Redesigning a three-helix minibinder against a HicB family antitoxin, one trial at a time

The surface this binder covers is a mix of greasy and acidic: a target helix offers leucine and tyrosine side chains, while the neighbouring strand and loops add exposed backbone and several negative charges. The target is a type II toxin-antitoxin system HicB family antitoxin from Nocardiopsis, possibly one domain of it. HicB proteins typically neutralise a partner toxin, HicA. Structures and outcomes alike here are computed, and no experiment stands behind any of them.

Target sequence: MPPSETLRLTARIWPEEDGFVIQCVENGVTTEGDTYEEALKNIQEAVELYYEDEDVDFDLIHPEAAVVPFAIRLSA
Starting binder sequence: DPLRDMLASGLASAISFLKRKAEKSKDGEAIEEMEEIIEQLYEVLAGVKANNPDYSQIEKLLRKAARFA

The two are predicted to dock like this:
Amino acid sequence: MPPSETLRLTARIWPEEDGFVIQCVENGVTTEGDTYEEALKNIQEAVELYYEDEDVDFDLIHPEAAVVPFAIRLSA
Amino acid sequence: DPLRDMLASGLASAISFLKRKAEKSKDGEAIEEMEEIIEQLYEVLAGVKANNPDYSQIEKLLRKAARFA
């Protein structure tokens, strides 16, 4: 990615055992870190690899999207 | 292509996972093995991006990577 352009992406992060698991919502790339900050660094590097030497389809990226929790009833 | 995207996502994830494991490891032999696997993962990822996936090698490398989980 050129330094003058920033692609805004979304990750979801959750604790597991000795650290955190983190996944990029837009492409499913998943990694982990010992701390929240390490997980963020790692997902950035992994996603940069994912897009390396690729034409990014900006129509598939929705930087203003929200992650919204909601509930359902489980009938059985 | 959803399969191509899923393979690329999984390969990038495996590379990140192994890099972290190699950085944390104190076993020189394990580090060397992980670095060899990482190099091969980069190669198969490039193949996927060029629409030339080597499915057999991808499966083999992901199985090898999983042993360090």

In the starting model, binder helix 1 does most of the work. Its Ala8, Ser9 and Ala12 lie against target Tyr50, Ile15 meets target Leu49, and Ser13 and Ser16 hydrogen-bond at target Thr30 and Thr31. Binder Arg20 and Lys24 pair with acidic target residues, and Arg4 does the same with target Glu54. Helix 2 adds Tyr42 and Leu45 against target Leu49, plus Lys49, which hydrogen-bonds to target backbone. Each trial below changes the incumbent, meaning the best design so far.

1. The first trial combines Arg4Phe, Ser9Asn and Ser13Asp, all on binder helix 1. Arg4 forms a salt bridge with target Glu54. Ser9 hydrogen-bonds to the backbone of target Asn27, Gly28 and Val29 and touches Tyr50, while Ser13 hydrogen-bonds to the backbone of Thr30. The set is predicted to diminish binding greatly, so the starting design stays the incumbent. The model offers no trustworthy placement for the new side chains. One likely contributor is charge: the set removes a positive group near Glu54 and adds a negative one to a binder facing an acidic target, though the trial can't separate the three.

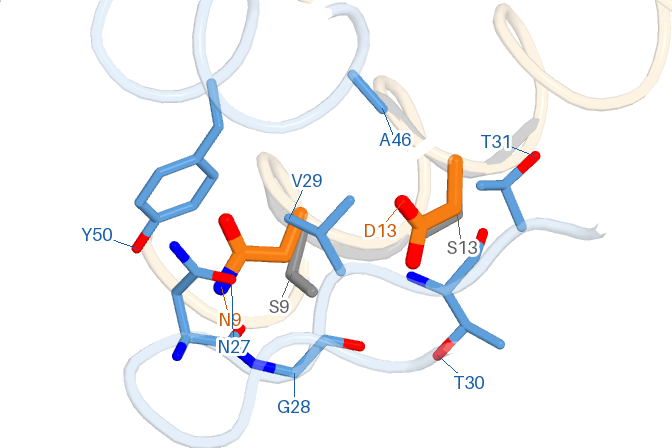
Close-up of Ser9Asn and Ser13Asp, old side chains gray, new ones orange and target residues blue, including Asn27, Gly28, Val29, Thr30 and Tyr50, with the variant laid onto the earlier design's pose. These views use one predicted model apiece and draw its polar contacts as dashes; the text follows the consensus of the predictions, so the two can differ.

2. Next come Ser9Met, Arg20Met and Tyr42Asp. Ser9 has the contacts just described. Arg20, further along helix 1, lies over target Glu32 and Gly33 and forms salt bridges with Glu32 and Asp34. Tyr42, on helix 2, rests on target Leu49. By the model, this triple mutant is far less likely to bind, and the incumbent is unchanged. Its interface isn't resolved reliably. Losing the charge at 20 and putting an acid beside greasy Leu49 both look unfavourable, but their shares are unknown.

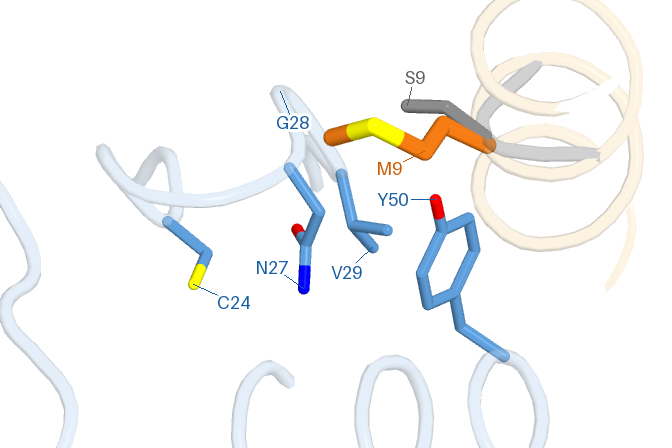
Close-up of Ser9Met with target Asn27, Gly28, Val29 and Tyr50, the variant laid onto the earlier design's pose.

3. This trial joins Ala12Met, Phe17Asp and Arg20Asn, again on helix 1. Ala12 sits against target Tyr50, Phe17 makes only slight contact with Thr31 and Glu32, and Arg20 holds its acidic partners. The modelled interaction gets much weaker, and the incumbent remains. No contacts can be read with confidence. A plausible reason is electrostatic: a positive charge goes and a negative one arrives close to Glu32, although the larger side chain at 12 may matter too.

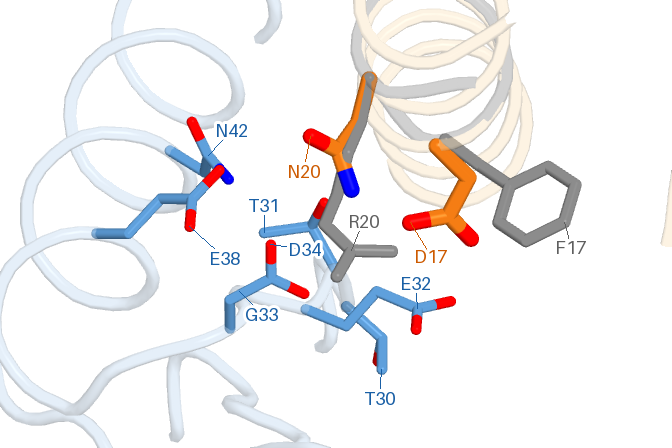
Close-up of Phe17Asp and Arg20Asn with target Thr31, Glu32, Asp34 and Glu38, the variant laid onto the earlier design's pose.

4. A single mutation follows, Ser16Asp. Ser16 lies mid-helix 1, where it hydrogen-bonds to target Thr31. On its own, this change is predicted to destabilize the complex severely, so the incumbent stands. The variant's own contacts can't be trusted. Because nothing else changed, the loss belongs to this position, and the likely cause is a new negative charge placed near target acids such as Glu32.

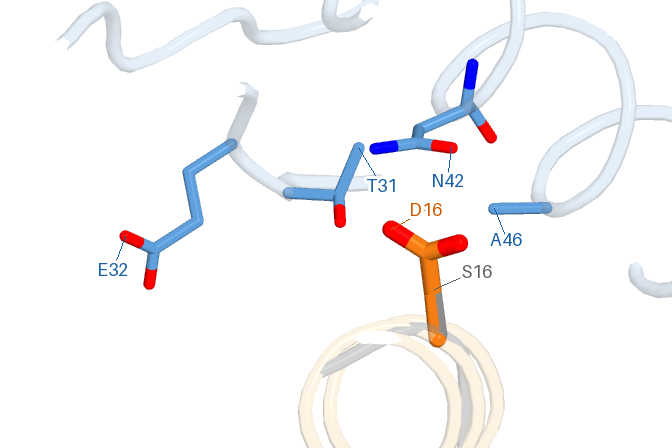
Close-up of Ser16Asp with target Thr31, Glu32, Asn42 and Ala46, the variant laid onto the earlier design's pose.

5. Asp5Trp is tried alone near the start of helix 1. Asp5 has only a glancing contact with target Tyr50. Predicted binding comes out about level, which isn't enough to replace the incumbent. The tryptophan does find new partners, target Asn27 and Leu60, but the salt bridge between binder Arg4 and target Glu54 disappears. The gain in aromatic contact may simply be offset by that lost charge pair.

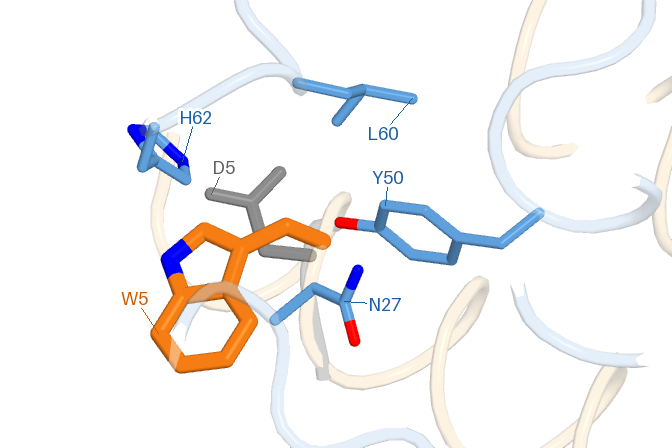
Close-up of Asp5Trp with target Asn27, Tyr50, Leu60 and His62, the old binder laid onto the new pose.

6. Ser9Trp isolates position 9. The incumbent's serine sits close to the target, hydrogen-bonding to the backbone of Asn27, Gly28 and Val29 and touching Tyr50. With tryptophan there, the design is far less likely to bind, by the model, and the incumbent holds. No dependable contacts emerge for the new ring. Size is the probable problem: tryptophan is much larger than serine at a spot already close to target backbone.

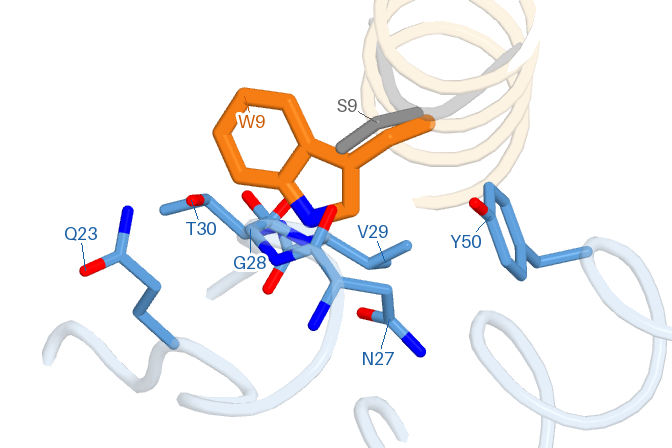
Close-up of Ser9Trp with target Asn27, Gly28, Val29, Thr30 and Tyr50, the variant laid onto the earlier design's pose.

7. The same serine is now cut back to nothing in Ser9Gly, which removes both its hydrogen-bonding group and its contact with target Tyr50. Binding is predicted to diminish, plainly but less drastically than with tryptophan, and the incumbent stays. The new interface isn't modelled with confidence. Glycine has no side chain to cover the tyrosine and also tends to loosen helices, either of which could explain the drop.

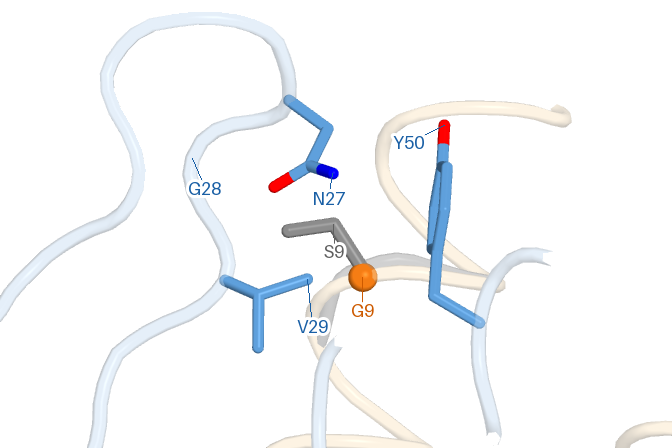
Close-up of Ser9Gly with target Asn27, Gly28, Val29 and Tyr50.

8. Ser9Val, Ala12Ser and Ser16Thr are made together along helix 1. They replace the serine at the target's strand backbone, the alanine on Tyr50 and the serine bonded to Thr31. The complex is predicted to be strongly destabilized, leaving the incumbent in place. Its contacts are too uncertain to interpret. Each change is modest in size, so a tight fit along this helix is a reasonable guess, but the trial can't say which mutation does the harm.

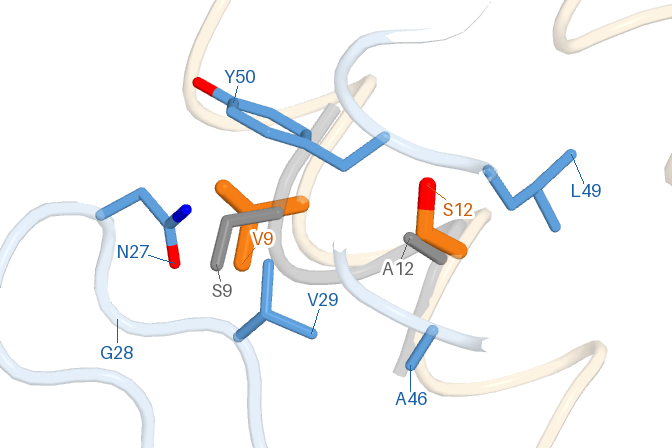
Close-up of Ser9Val and Ala12Ser with target Asn27, Gly28, Val29, Leu49 and Tyr50.

9. Here Ala8Leu, Arg20Phe and Lys49Leu are combined. Ala8 touches target Tyr50, and Arg20 pairs with Glu32 and Asp34. Lys49, on helix 2, hydrogen-bonds to the backbone of Leu49, Tyr50 and Glu52 and lies along Glu54. The modelled interaction becomes far weaker, and the incumbent is kept. The model doesn't settle on a believable interface. Two positive charges facing an acidic surface are lost at once, which probably contributes. Whether leucine at 8 helps or hurts stays hidden.

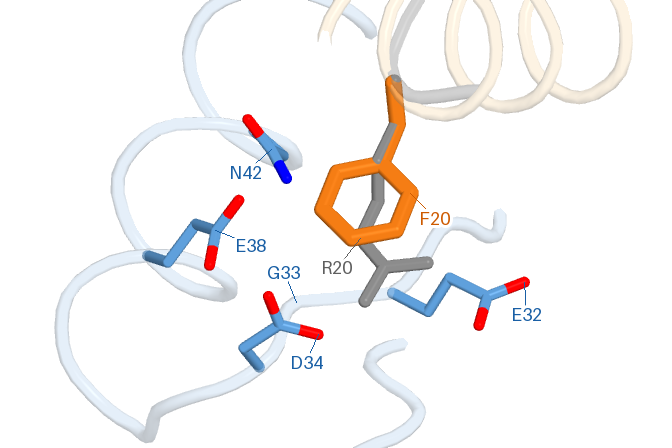
Close-up of Arg20Phe with target Glu32, Gly33, Asp34 and Glu38, the variant laid onto the earlier design's pose.

10. Phe17Arg is paired with Lys49Tyr. Phe17 only grazes target Thr31 and Glu32, whereas Lys49 has the backbone hydrogen bonds and the contact with Glu54 described above. By the model, the pair is much less likely to bind, so the incumbent carries on. Neither new side chain has a reliable placement. Swapping lysine for tyrosine removes a positive charge beside an acid, a likely cost, but the change at 17 could share the blame.

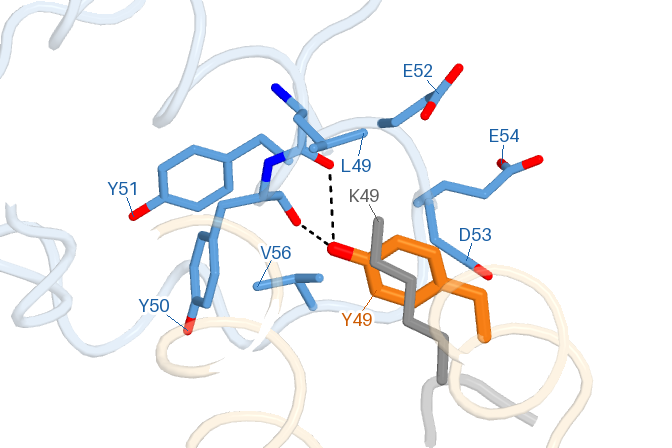
Close-up of Lys49Tyr with target Leu49, Tyr50, Glu52 and Glu54.

11. Position 9 is tested alone again with Ser9His, in place of the serine that meets target backbone at Asn27, Gly28 and Val29. Binding is predicted to fall steeply, and the incumbent is retained. No pose is firm enough to show what histidine touches. Histidine can hydrogen-bond, so polarity alone doesn't rescue this site; its bulk is the simpler explanation.

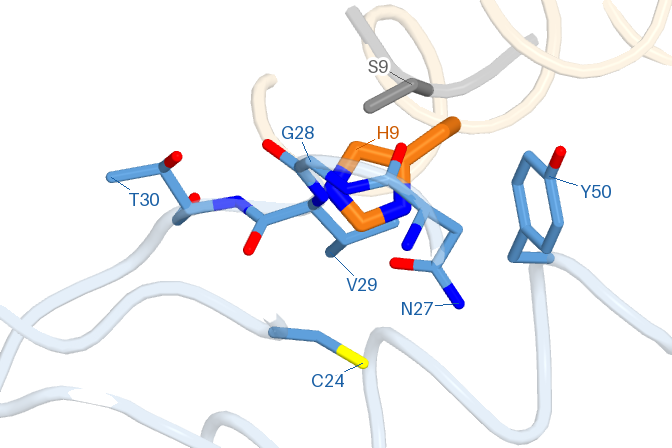
Close-up of Ser9His with target Asn27, Gly28, Val29, Thr30 and Tyr50, the variant laid onto the earlier design's pose.

12. Ser9Ala is made with Glu23Lys. Ser9 keeps its hydrogen bonds to target backbone and its contact with Tyr50 in the incumbent, while Glu23, also on helix 1, has no steady target contact. This pair is predicted to stabilize the complex and becomes the new incumbent. Ala9 gives up the hydrogen bonds but rests on target Val29 and Tyr50, and Lys23 still has no steady partner. A small nonpolar side chain suits that greasy contact, and a positive charge may suit the acidic surface generally; the trial doesn't divide the credit.

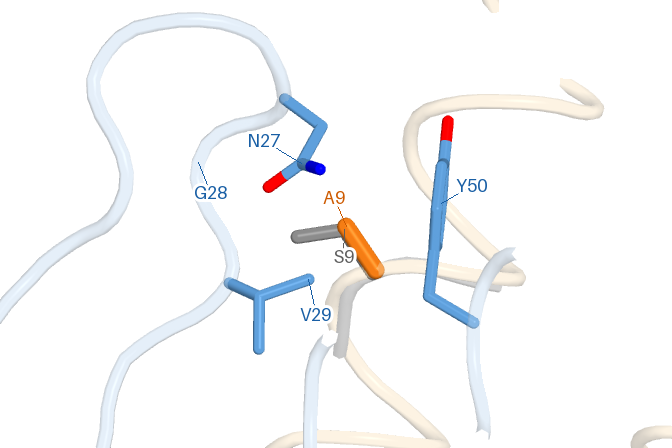
Close-up of Ser9Ala with target Asn27, Gly28, Val29 and Tyr50.

13. On this new background, Ala12Ile enlarges a helix 1 residue that sits against target Tyr50. The predicted binding is essentially unchanged, so the incumbent isn't replaced. Ile12 spreads over target Ala46, Leu49 and Tyr50, yet binder Ile15 loses its contact with Leu49. The likely reading is that one greasy contact is traded for another.

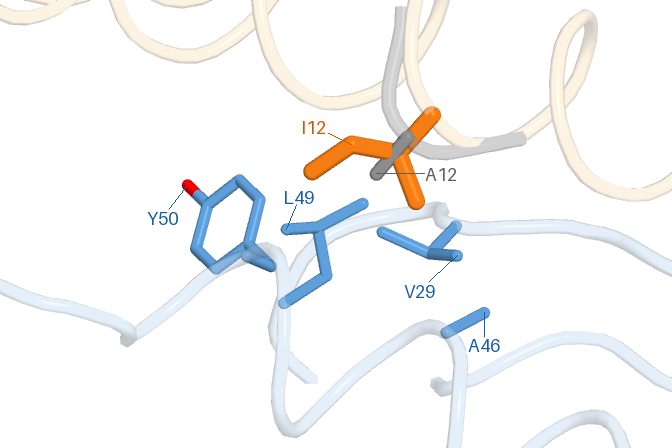
Close-up of Ala12Ile with target Val29, Ala46, Leu49 and Tyr50.

14. Arg4Leu, Ile15Asp and Arg20Pro arrive together. Arg4 pairs with target Glu54, Ile15 lies on Leu49, and Arg20 pairs with Glu32 and Asp34. The set is predicted to weaken the complex severely, and the incumbent survives. Its interface can't be modelled with assurance. Proline within a helix is disruptive, and an acid is a poor match for Leu49, so there are several probable causes and no way to rank them.

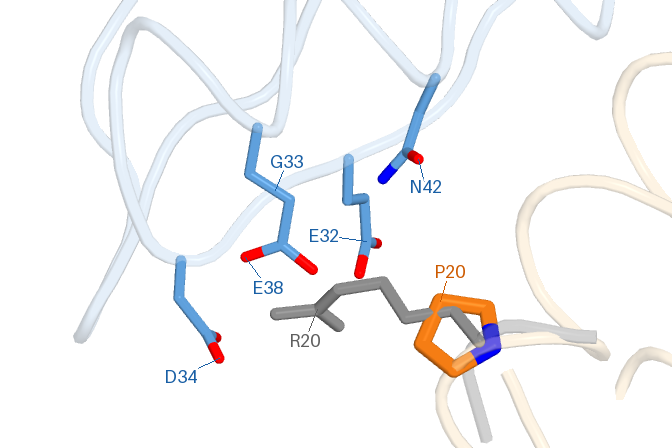
Close-up of Arg20Pro with target Glu32, Gly33, Asp34 and Glu38, the variant laid onto the earlier design's pose.

15. Ala8Glu is a lone change on helix 1, where Ala8 touches target Tyr50. The model makes this variant far less likely to bind, and the incumbent remains. What Glu8 contacts is unclear. Target Glu54 is close to this part of the binder, so repulsion between like charges is the natural inference.

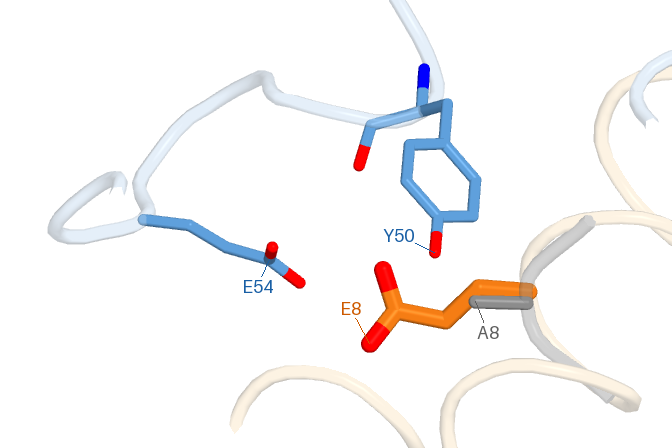
Close-up of Ala8Glu with target Tyr50 and Glu54.

16. Arg20Tyr is combined with Glu29Lys on helix 2 and Lys60Ile on helix 3. Arg20 has its salt bridges with target Glu32 and Asp34; the other two positions have no steady target contact. The modelled interaction gets stronger, and this design becomes the incumbent. Tyr20 lies over Glu32, Gly33 and Asp34 and hydrogen-bonds to Asp34. Nearby, Phe17 now rests on Glu32, Lys23 forms a salt bridge with Glu38, and Lys24 adds contact with Asp34, while Ala9 drops its contact with Val29. Tyrosine offers both a broad ring and a polar group, which may offset the lost charge, but the other mutations could contribute.

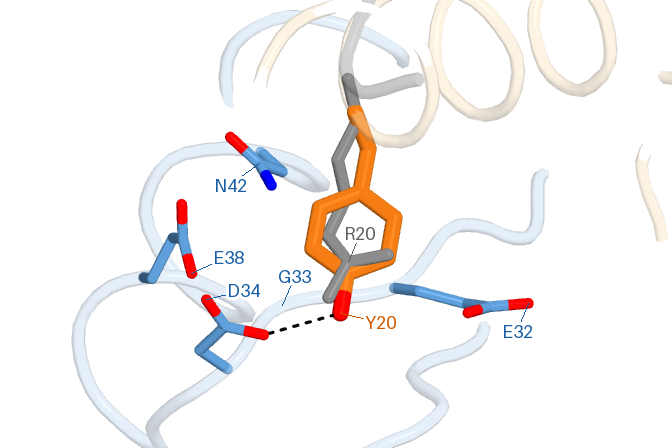
Close-up of Arg20Tyr with target Glu32, Gly33, Asp34, Glu38 and Asn42.

17. Ala8Met is made alone, replacing the small residue that touches target Tyr50. It is predicted to boost binding, and the incumbent changes again. Met8 keeps Tyr50 and reaches Glu54 as well, while binder Tyr20 gains contact with target Glu38. A longer, uncharged, greasy side chain probably covers more of the tyrosine without bringing the charge that glutamate did.

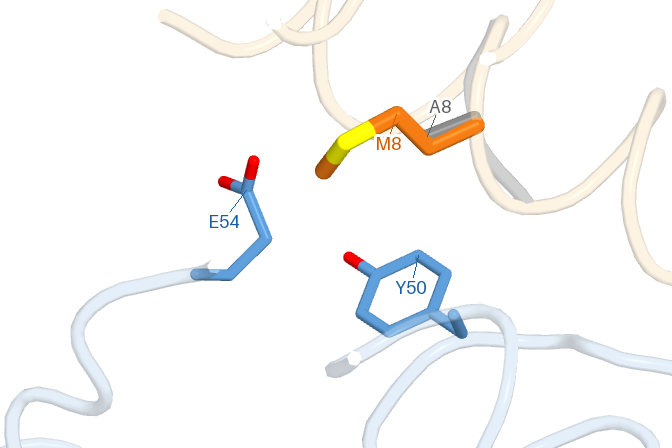
Close-up of Ala8Met with target Tyr50 and Glu54.

18. Ser16Leu, also alone, replaces the serine that hydrogen-bonds to target Thr31. The result is a plain predicted loss of binding, so the incumbent with Met8 stays. Leu16 turns to target Glu45 and Ala46, and binder Ala12 picks up Leu49. Those added contacts evidently don't compensate; losing the polar link to Thr31 is the likely cost.

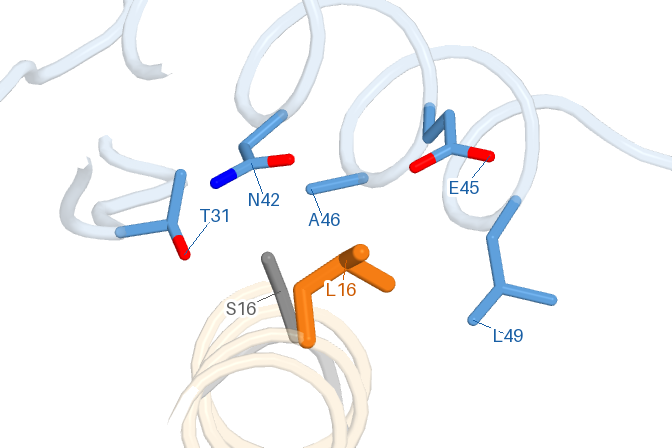
Close-up of Ser16Leu with target Thr31, Glu45, Ala46 and Leu49.

19. Ser16Asp returns, now on the improved background, where Ser16 still hydrogen-bonds to target Thr31. Again the complex is predicted to be badly destabilized, and the incumbent is untouched. The contacts of Asp16 can't be read reliably. The repeat suggests that the earlier changes don't make this site tolerate a negative charge, which fits its acidic surroundings.

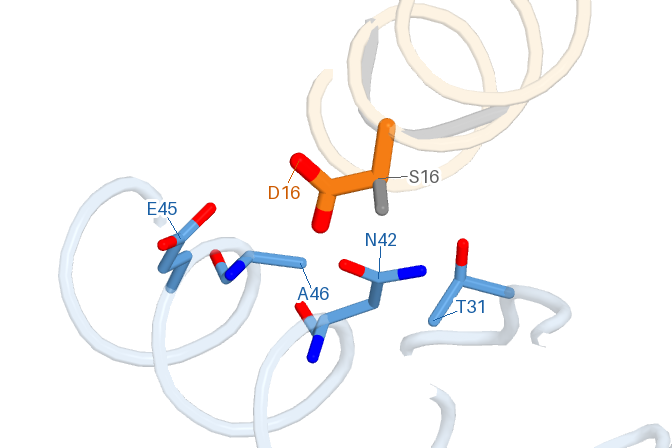
Close-up of Ser16Asp with target Thr31, Asn42, Glu45 and Ala46, the variant laid onto the earlier design's pose.

The overall best is therefore the design from trial 17, carrying Ala8Met, Ser9Ala, Arg20Tyr, Glu23Lys, Glu29Lys and Lys60Ile. It is predicted to bind far better than the starting design, with a confidently modelled interface.

Final binder sequence: DPLRDMLMAGLASAISFLKYKAKKSKDGKAIEEMEEIIEQLYEVLAGVKANNPDYSQIEILLRKAARFA

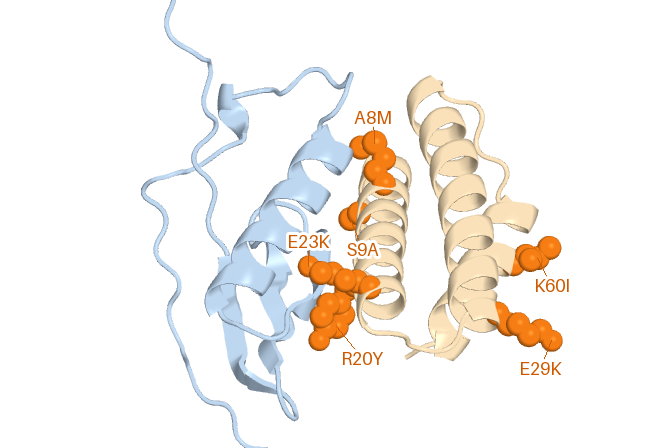
The whole final complex, target pale blue and binder pale orange, with the side chains that differ from the start shown as orange spheres.

What does this target want from a binder? The predictions favor a helix 1 that is greasy where it meets target Tyr50 and Leu49, and positive or polar where it meets the acids. Position 8 favors a flexible nonpolar side chain: methionine helps alone and glutamate hurts alone, while leucine was seen only in a losing combination. Position 9 favors something small. Alanine appears in an improved pair, whereas glycine, histidine and tryptophan each lose alone. Position 12 accepts alanine or isoleucine about equally.

Position 16 is the clearest case for keeping what is there: serine, bonded to target Thr31, outranks aspartate and leucine in single tests. At position 20, tyrosine is favored over the original arginine, though only as part of a set, and the other replacements all sat in losing combinations. Lysines at 23 and 24 suit target Glu38 and Asp34. Lysine 49 and the greasy residues at 15, 42 and 45 are worth keeping as they are, though that advice is tentative, since none was tested alone. The Arg4 salt bridge looks helpful but perhaps not essential, because Asp5Trp lost it and still came out level.

Above all, the predictions advise against new negative charges on the face that meets this acidic surface, and against bulk at position 9. They also suggest that extra contact isn't enough by itself, as isoleucine at 12 and leucine at 16 both show.